Designing a minibinder against a Kangiellaceae bis(5'-nucleosyl)-tetraphosphatase

The target was the symmetrical bis(5'-nucleosyl)-tetraphosphatase from Kangiellaceae.

Target sequence: MATYAIGDIQGCYDEFRLLLKTIAFNPSQDRLWLAGDLISRGPKSLEVLNYIYEHQDHFDIVLGNHDLHLLAVYYTGAKLPKNDDLNRILVADNVKPLMKFLRHQSIAVYDKHLDFLMTHAGVPPGWDLNQTLACAYELEQVLADKDSAIDFFQHMYGNKPNHWQKNLTGIDRLRFITNAFTRMRFCHQDGSLDFKSKSTPGKQTKGLSPWYELSDIAHETQVVFGHWAALEGQAKAKNIYAIDTGCVWGNRLTALRLEDHKRFHVKALRKWS

Starting binder sequence: MFTLKDFDEFLNEKGIEELKEEIYKKFPDKRERERFIGKLEEAKKALKNGDIKDIYYARRILRRIAYRILKD

Predicted starting complex, target first:
Amino acid sequence: MATYAIGDIQGCYDEFRLLLKTIAFNPSQDRLWLAGDLISRGPKSLEVLNYIYEHQDHFDIVLGNHDLHLLAVYYTGAKLPKNDDLNRILVADNVKPLMKFLRHQSIAVYDKHLDFLMTHAGVPPGWDLNQTLACAYELEQVLADKDSAIDFFQHMYGNKPNHWQKNLTGIDRLRFITNAFTRMRFCHQDGSLDFKSKSTPGKQTKGLSPWYELSDIAHETQVVFGHWAALEGQAKAKNIYAIDTGCVWGNRLTALRLEDHKRFHVKALRKWS
Amino acid sequence: MFTLKDFDEFLNEKGIEELKEEIYKKFPDKRERERFIGKLEEAKKALKNGDIKDIYYARRILRRIAYRILKD
Repeated sequence: MATYAIGDIQGCYDEFRLLLKTIAFNPSQDRLWLAGDLISRGPKSLEVLNYIYEHQDHFDIVLGNHDLHLLAVYYTGAKLPKNDDLNRILVADNVKPLMKFLRHQSIAVYDKHLDFLMTHAGVPPGWDLNQTLACAYELEQVLADKDSAIDFFQHMYGNKPNHWQKNLTGIDRLRFITNAFTRMRFCHQDGSLDFKSKSTPGKQTKGLSPWYELSDIAHETQVVFGHWAALEGQAKAKNIYAIDTGCVWGNRLTALRLEDHKRFHVKALRKWS
Repeated sequence: MFTLKDFDEFLNEKGIEELKEEIYKKFPDKRERERFIGKLEEAKKALKNGDIKDIYYARRILRRIAYRILKD
């Protein structure tokens, strides 16, 4: 019986299926944690969603920024470029149950027995475990109700506020929470989020640090996260596990076994994006 | 029939007892039923503590079981 966390799939369906073979996934005994960004950029986003939907009782899933973008497009009636692979999802016969399924997924996954937290992008500086789960729960409740979800999707885009204050309310609060869980990489020394630097650590604008160098969350629990392909699966911090290894960019898809931290990989079949 | 919209309605002892009743109706295999019942009792104990970590744990359990009921 094992739990595997899998990095950003981003429509790399064939690599995802190869990875399940590589770990000898046993659906009767094993569980899969998906770090979000299930879709977008890759060639088979619909196939990824269909597989996950049909086998959903084996998965725990956090939403990434690409997953939220797809939901926003669907629920607000926005249009994508004609050549976007995500259009295959929007015109699928089963789009309605797929979008309802995706909308009800989590922002954070926490298992007290494994002592593991998963979020898509990490945990912003200054949030302890209780604050992290409470903020994730707020956004999950907004997404669970269709009317509040549509209102959120109409207003979720933007980089501000990028500094956490406990008295944030309304869309400002929800936008900070969303950006922290799905778009964060580097932070300023005061804990404010940066959205410009996407490089490997050491090549960023002066004064920025990776979020995990400024957060104390690793003293409370182990954290696994995706989103940041430029880390190449290497967060240099104890109890912090990066698992986005850039499959859609031509690198690899990674699974982390949570019980013993063993890593499993499949090479990307080509550079997809 | 349960929907994903209704999950928060089952984050209490009454909702858990309703799920137990559905398990007895829909799952004839005794070993499978006892496994689900055991998980529901874990969720019930967690909800009594009332902190966010326990609510989060209970919510995961209840979502998985409710999905199995809806799927079947």

All structures and outcomes described here were computed, and none was tested by experiment.

1. The substitution R59F lay in the binder's third helix. The starting design could not be placed reliably on the target, so R59 had no assignable contacts. The mutant was predicted to bind more strongly and became the parent. F59 rested against target Y137, suggesting that an aromatic ring suited this surface better than a flexible, charged side chain.

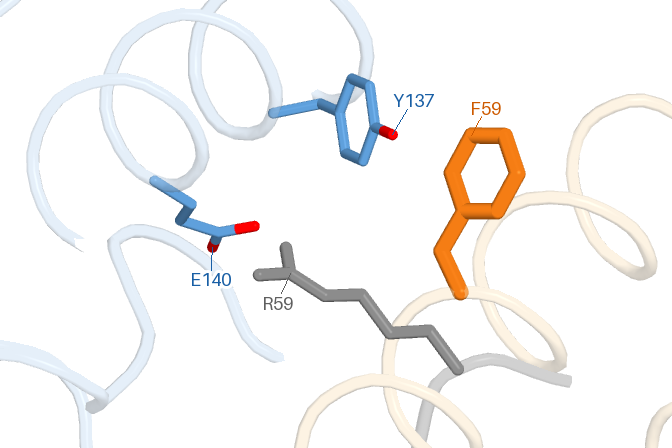
R59F beside target Y137 and E140, with the old side chain in gray, the new one in orange and target residues in blue. Only one of the repeated predictions is pictured each time, with dashes for its possible hydrogen bonds; a bond that most other predictions lack is treated as absent in the text.

2. Y67A shortened a third-helix side chain that lay against target K100, F101 and H104. The modelled interaction was greatly strengthened, and this mutant became the parent. A67 still touched H104, and its backbone hydrogen-bonded to K100. Binder R63 and R68 gained packing on target H104 and Q56, respectively, while binder K5 and D8 lost contacts. The tyrosine had probably been too bulky to let the helix settle.

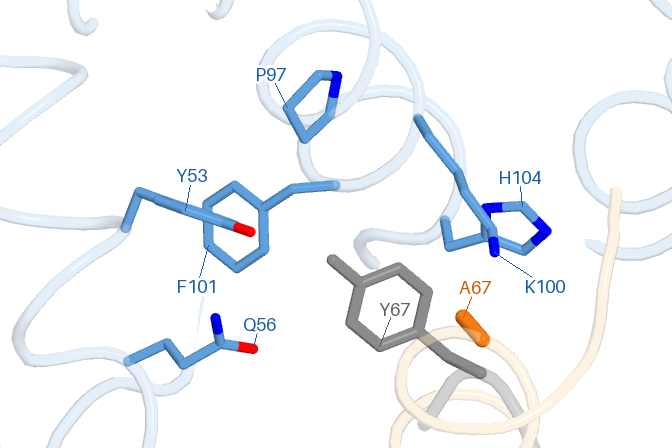
Y67A among target residues including K100, F101 and H104.

3. K71D reversed the charge of a binder loop residue that only grazed target K100. The substitution proved neutral for predicted binding, and the parent was kept. D71 also just grazed K100, and binder D8 gained a hydrogen bond to target Q141. Opposite charges probably fared alike because the contact was so marginal.

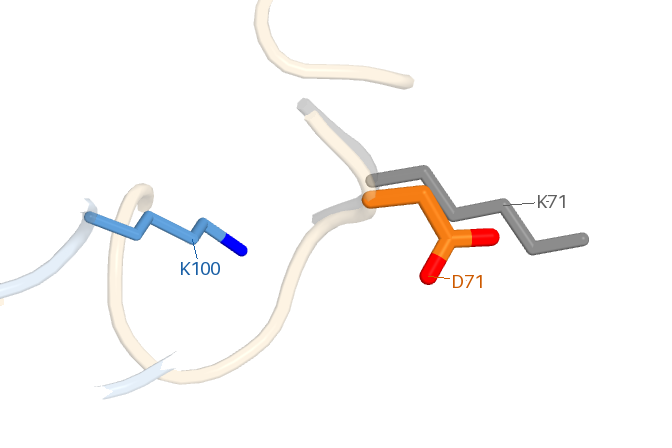
K71D near target K100.

4. L70V altered the neighboring loop residue, whose backbone hydrogen-bonded to target K100. This mutant was predicted to bind far more weakly and was discarded. The hydrogen bond survived, and binder L4, D8 and I52 gained contacts, but binder Y56 lost its packing on target A134, as did binder R63 on target H104. Valine branches closer to the backbone than leucine and may have disturbed the binder's seating indirectly.

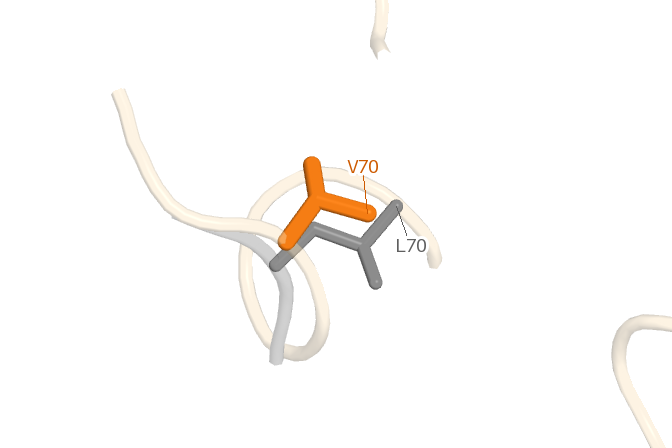
L70V, with no target residue close enough to be drawn.

5. L4E, L11Q and I52K replaced three hydrophobic binder residues. Loop residue L4 had brushed target K100 and H104, loop residue L11 had brushed Y137, and third-helix I52 had brushed N130. The modelled interaction was about preserved, and the parent stood. E4 made no lasting contact, Q11 grazed target Y137 and Q141, and K52 packed against N130. Binder R63 traded its packing on target H104 for hydrogen bonds to that residue's backbone and to S106. The original side chains had apparently contributed little, although gains and losses may have cancelled.

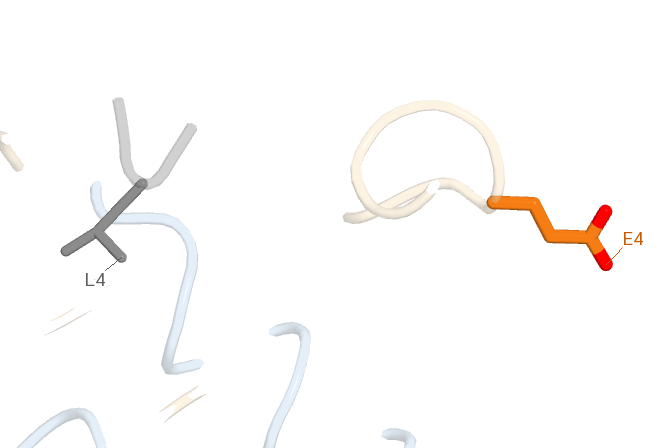
L4E, with the old binder laid onto the new pose and no target residue close enough to be drawn.

6. Y57S removed a third-helix ring that had no persistent contact with the target. The substitution was unfavorable for predicted binding and was dropped. S57 lightly touched target Y110, which did not explain the decline. Serine favors helices only weakly and may have left this segment less well supported.

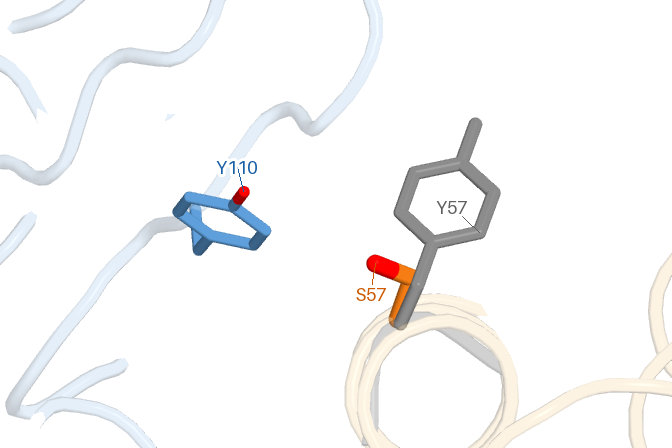
Y57S near target Y110.

7. L4N, K5N and R35E were made together. Binder L4 had grazed target K100 and H104, while loop residue K5 and second-helix R35 had formed salt bridges with target D147 and D57, respectively. The mutant was predicted to bind far more weakly and was set aside. None of the new residues held a contact, and the binder shifted. Its Y56 left target A134 for A108 and E140. Removing two positive charges that faced aspartates was a plausible cause, but no substitution was tested alone.

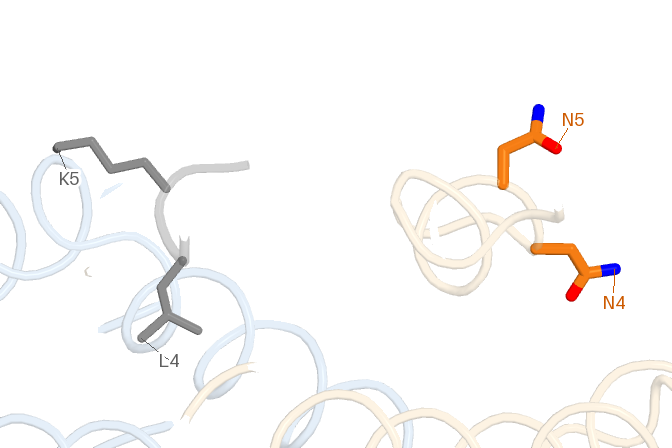
K5N and L4N, with the old binder laid onto the new pose and no target residue close enough to be drawn.

8. Y56F, R60E and R64Q all lay in the third helix. Binder Y56 had packed against target L133, A134 and Y137, and R60 had paired with target D60 and touched V109. Binder R64 had also paired with D60 and hydrogen-bonded to the backbone of target Q56 and F59, though it sat near the like-charged target R31. The modelled interaction was greatly weakened, so the parent remained. F56 kept the tyrosine's packing, E60 hydrogen-bonded to target S106, and Q64 to the backbone of H104. Both salt bridges to D60 were gone, and E60 lay close to target E140. Lost attraction and new repulsion probably combined.

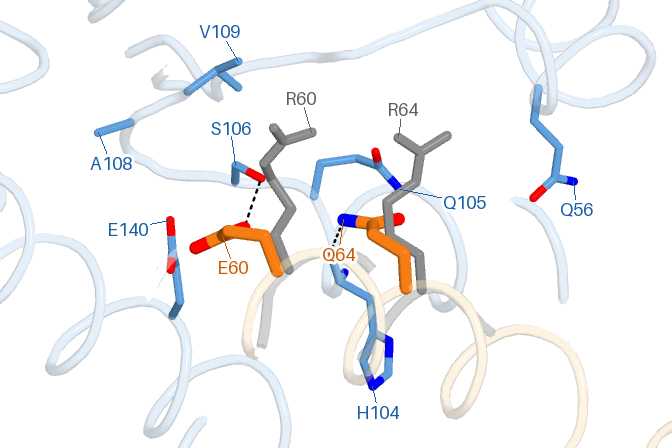
R64Q and R60E among target residues including H104, S106, V109 and E140.

9. R60Q, R68M and D72E followed. Binder R60 had engaged target D60 and V109, and R68, in the same helix, had touched Q56 and paired with D57. The terminal D72 had touched target K100 and K146 and paired with R103. The combination was strongly unfavorable for predicted binding and was discarded. E72 kept the aspartate's contacts, M68 retained only Q56, and Q60 hydrogen-bonded to target S106 and the backbone of A108. Binder K5 also lost its salt bridge, and Y56 again left target A134. Neutral side chains apparently could not replace the arginines facing this acidic surface, though their separate effects were unresolved.

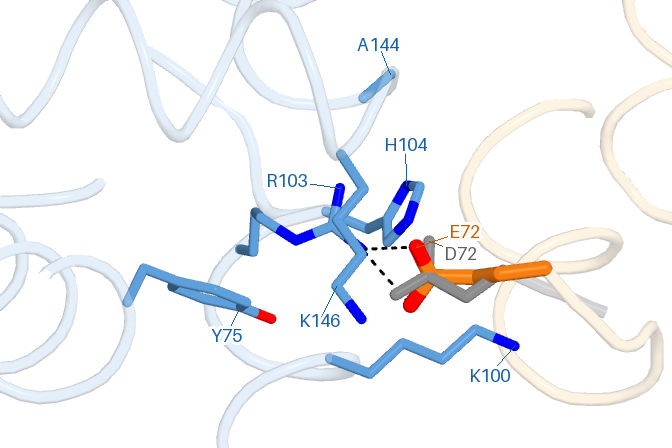
D72E among target residues including K100, R103 and K146.

10. K39Y, D54Y and Y56V spanned the second and third helices. Binder K39 and D54 had formed salt bridges with target D57 and K112, respectively, and Y56 had covered L133, A134 and Y137. Predicted binding was far weaker, and the mutant was dropped. It had no reliable placement from which to read contacts. The loss of two charge pairs, the smaller side chain at position 56, or both could have been responsible.

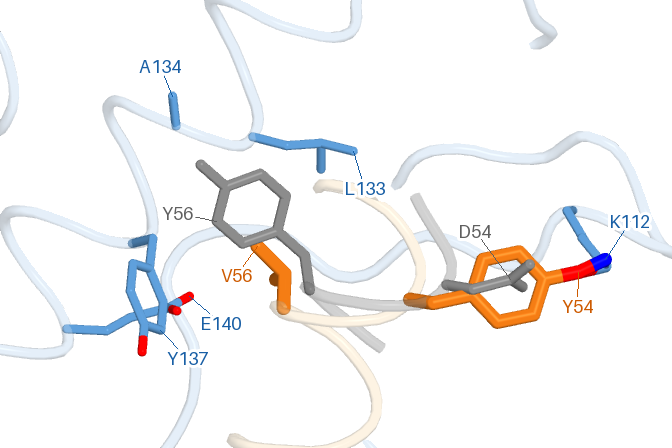
Y56V and D54Y with target residues including K112, L133, A134 and Y137.

11. L11F enlarged the binder loop residue that brushed target Y137. The modelled interaction was essentially unchanged, and the parent was retained. F11 packed against Y137, while binder K5 lost its salt bridge to target D147. These effects may have offset each other, but the earlier tolerance of glutamine also suggested an undemanding position.

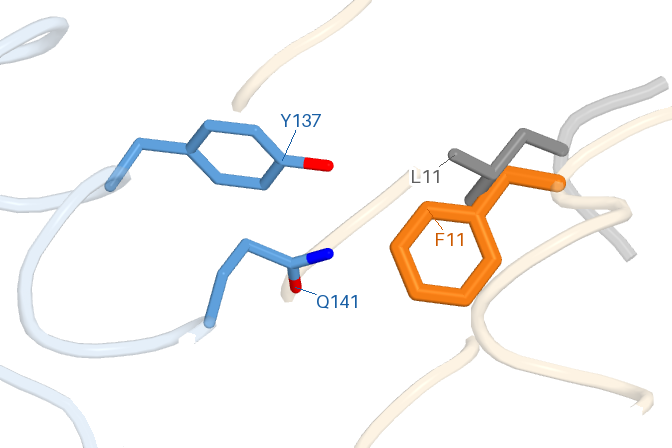
L11F near target Y137 and Q141.

12. L4F, R64L and I69V were combined. Binder L4 had grazed target K100 and H104, and third-helix I69 had no steady contact. Binder R64 had bonded to target D60 and the backbone of Q56 and F59, close to the positive R31. The combination was favorable for predicted binding and became the parent. F4 packed against target H104, A144 and D145, L64 only brushed H104 and Q105, and V69 made no lasting contact. Binder F7 gained packing on target Q141, and D8 hydrogen-bonded to Y137 and Q141, although binder R63 lost its packing on H104. Better seating of the N-terminal loop and relief of repulsion from R31 may both have helped. The bonds made by R64 were dispensable here, pointing to R60 as the likelier source of the loss in mutant 8.

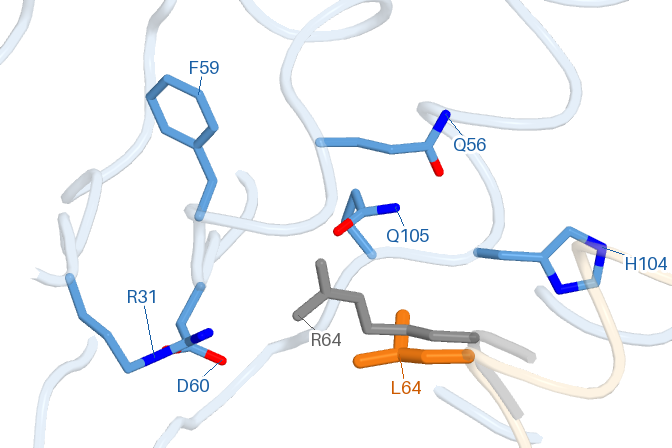
R64L among target residues including R31, D60, H104 and Q105.

13. I55F, Y56F and K71D were introduced into this parent. Binder I55, in the third helix, had no steady contact, Y56 lay against target L133, A134 and Y137, and K71 grazed K100. The mutant was predicted to bind about as strongly, and the parent stayed. F55 reached target Y137, while F56 and D71 kept their predecessors' contacts. Binder F59 gained packing on target E140 and Q141, but binder K5, F7 and D8 each lost a contact, perhaps cancelling the gains. The hydroxyl of Y56 appeared unnecessary.

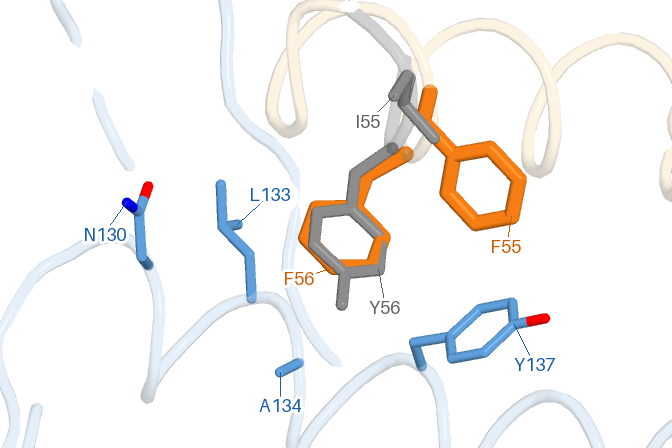
Y56F and I55F beside target N130, L133, A134 and Y137.

14. K20Q removed a charge from the binder's first helix, at a position with no persistent target contact. The modelled interaction was weakened, and the substitution was rejected. Q20 also made no steady contact, and binder K5 lost its salt bridge to target D147. That bridge had also disappeared in neutral mutants, so the contacts did not explain the result.

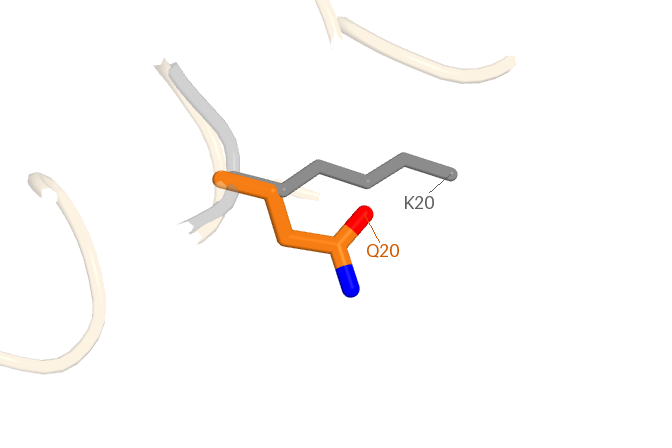
K20Q, with no target residue close enough to be drawn.

The best design was mutant 12, carrying R59F, Y67A, L4F, R64L and I69V. It was predicted to bind far better than the starting design, with a confidently modelled interface.

Final binder sequence: MFTFKDFDEFLNEKGIEELKEEIYKKFPDKRERERFIGKLEEAKKALKNGDIKDIYYAFRILRLIAARVLKD

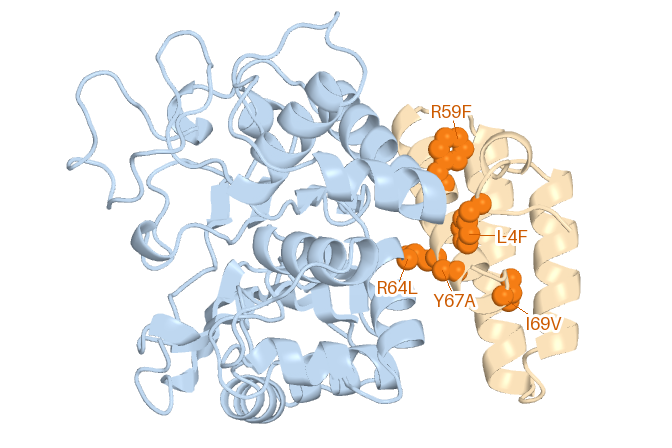
The final complex, with the target in pale blue, the binder in pale orange and side chains that differ from the start as orange spheres.

For this target, the predictions favored an interface built on the binder's third helix, with aromatic rings at position 56, against target L133, A134 and Y137, and at 59, against Y137. They favored a small residue at 67, beside target K100 and H104, and leucine over valine at 70. Phenylalanine at 4 and leucine at 64 were supported only as part of a combination.

Around this core, the favored design paired binder R60 with target D60, R35 and R68 with D57, and R63 with E140. Its acidic D54 and D72 met target K112 and R103. Binder positions 11 and 71 tolerated varied side chains. The predictions argued against tyrosine at 67, against combinations that stripped several salt bridges or displaced Y56 from target A134, and against assuming that residues without steady contacts, such as binder Y57 and K20, were free to change.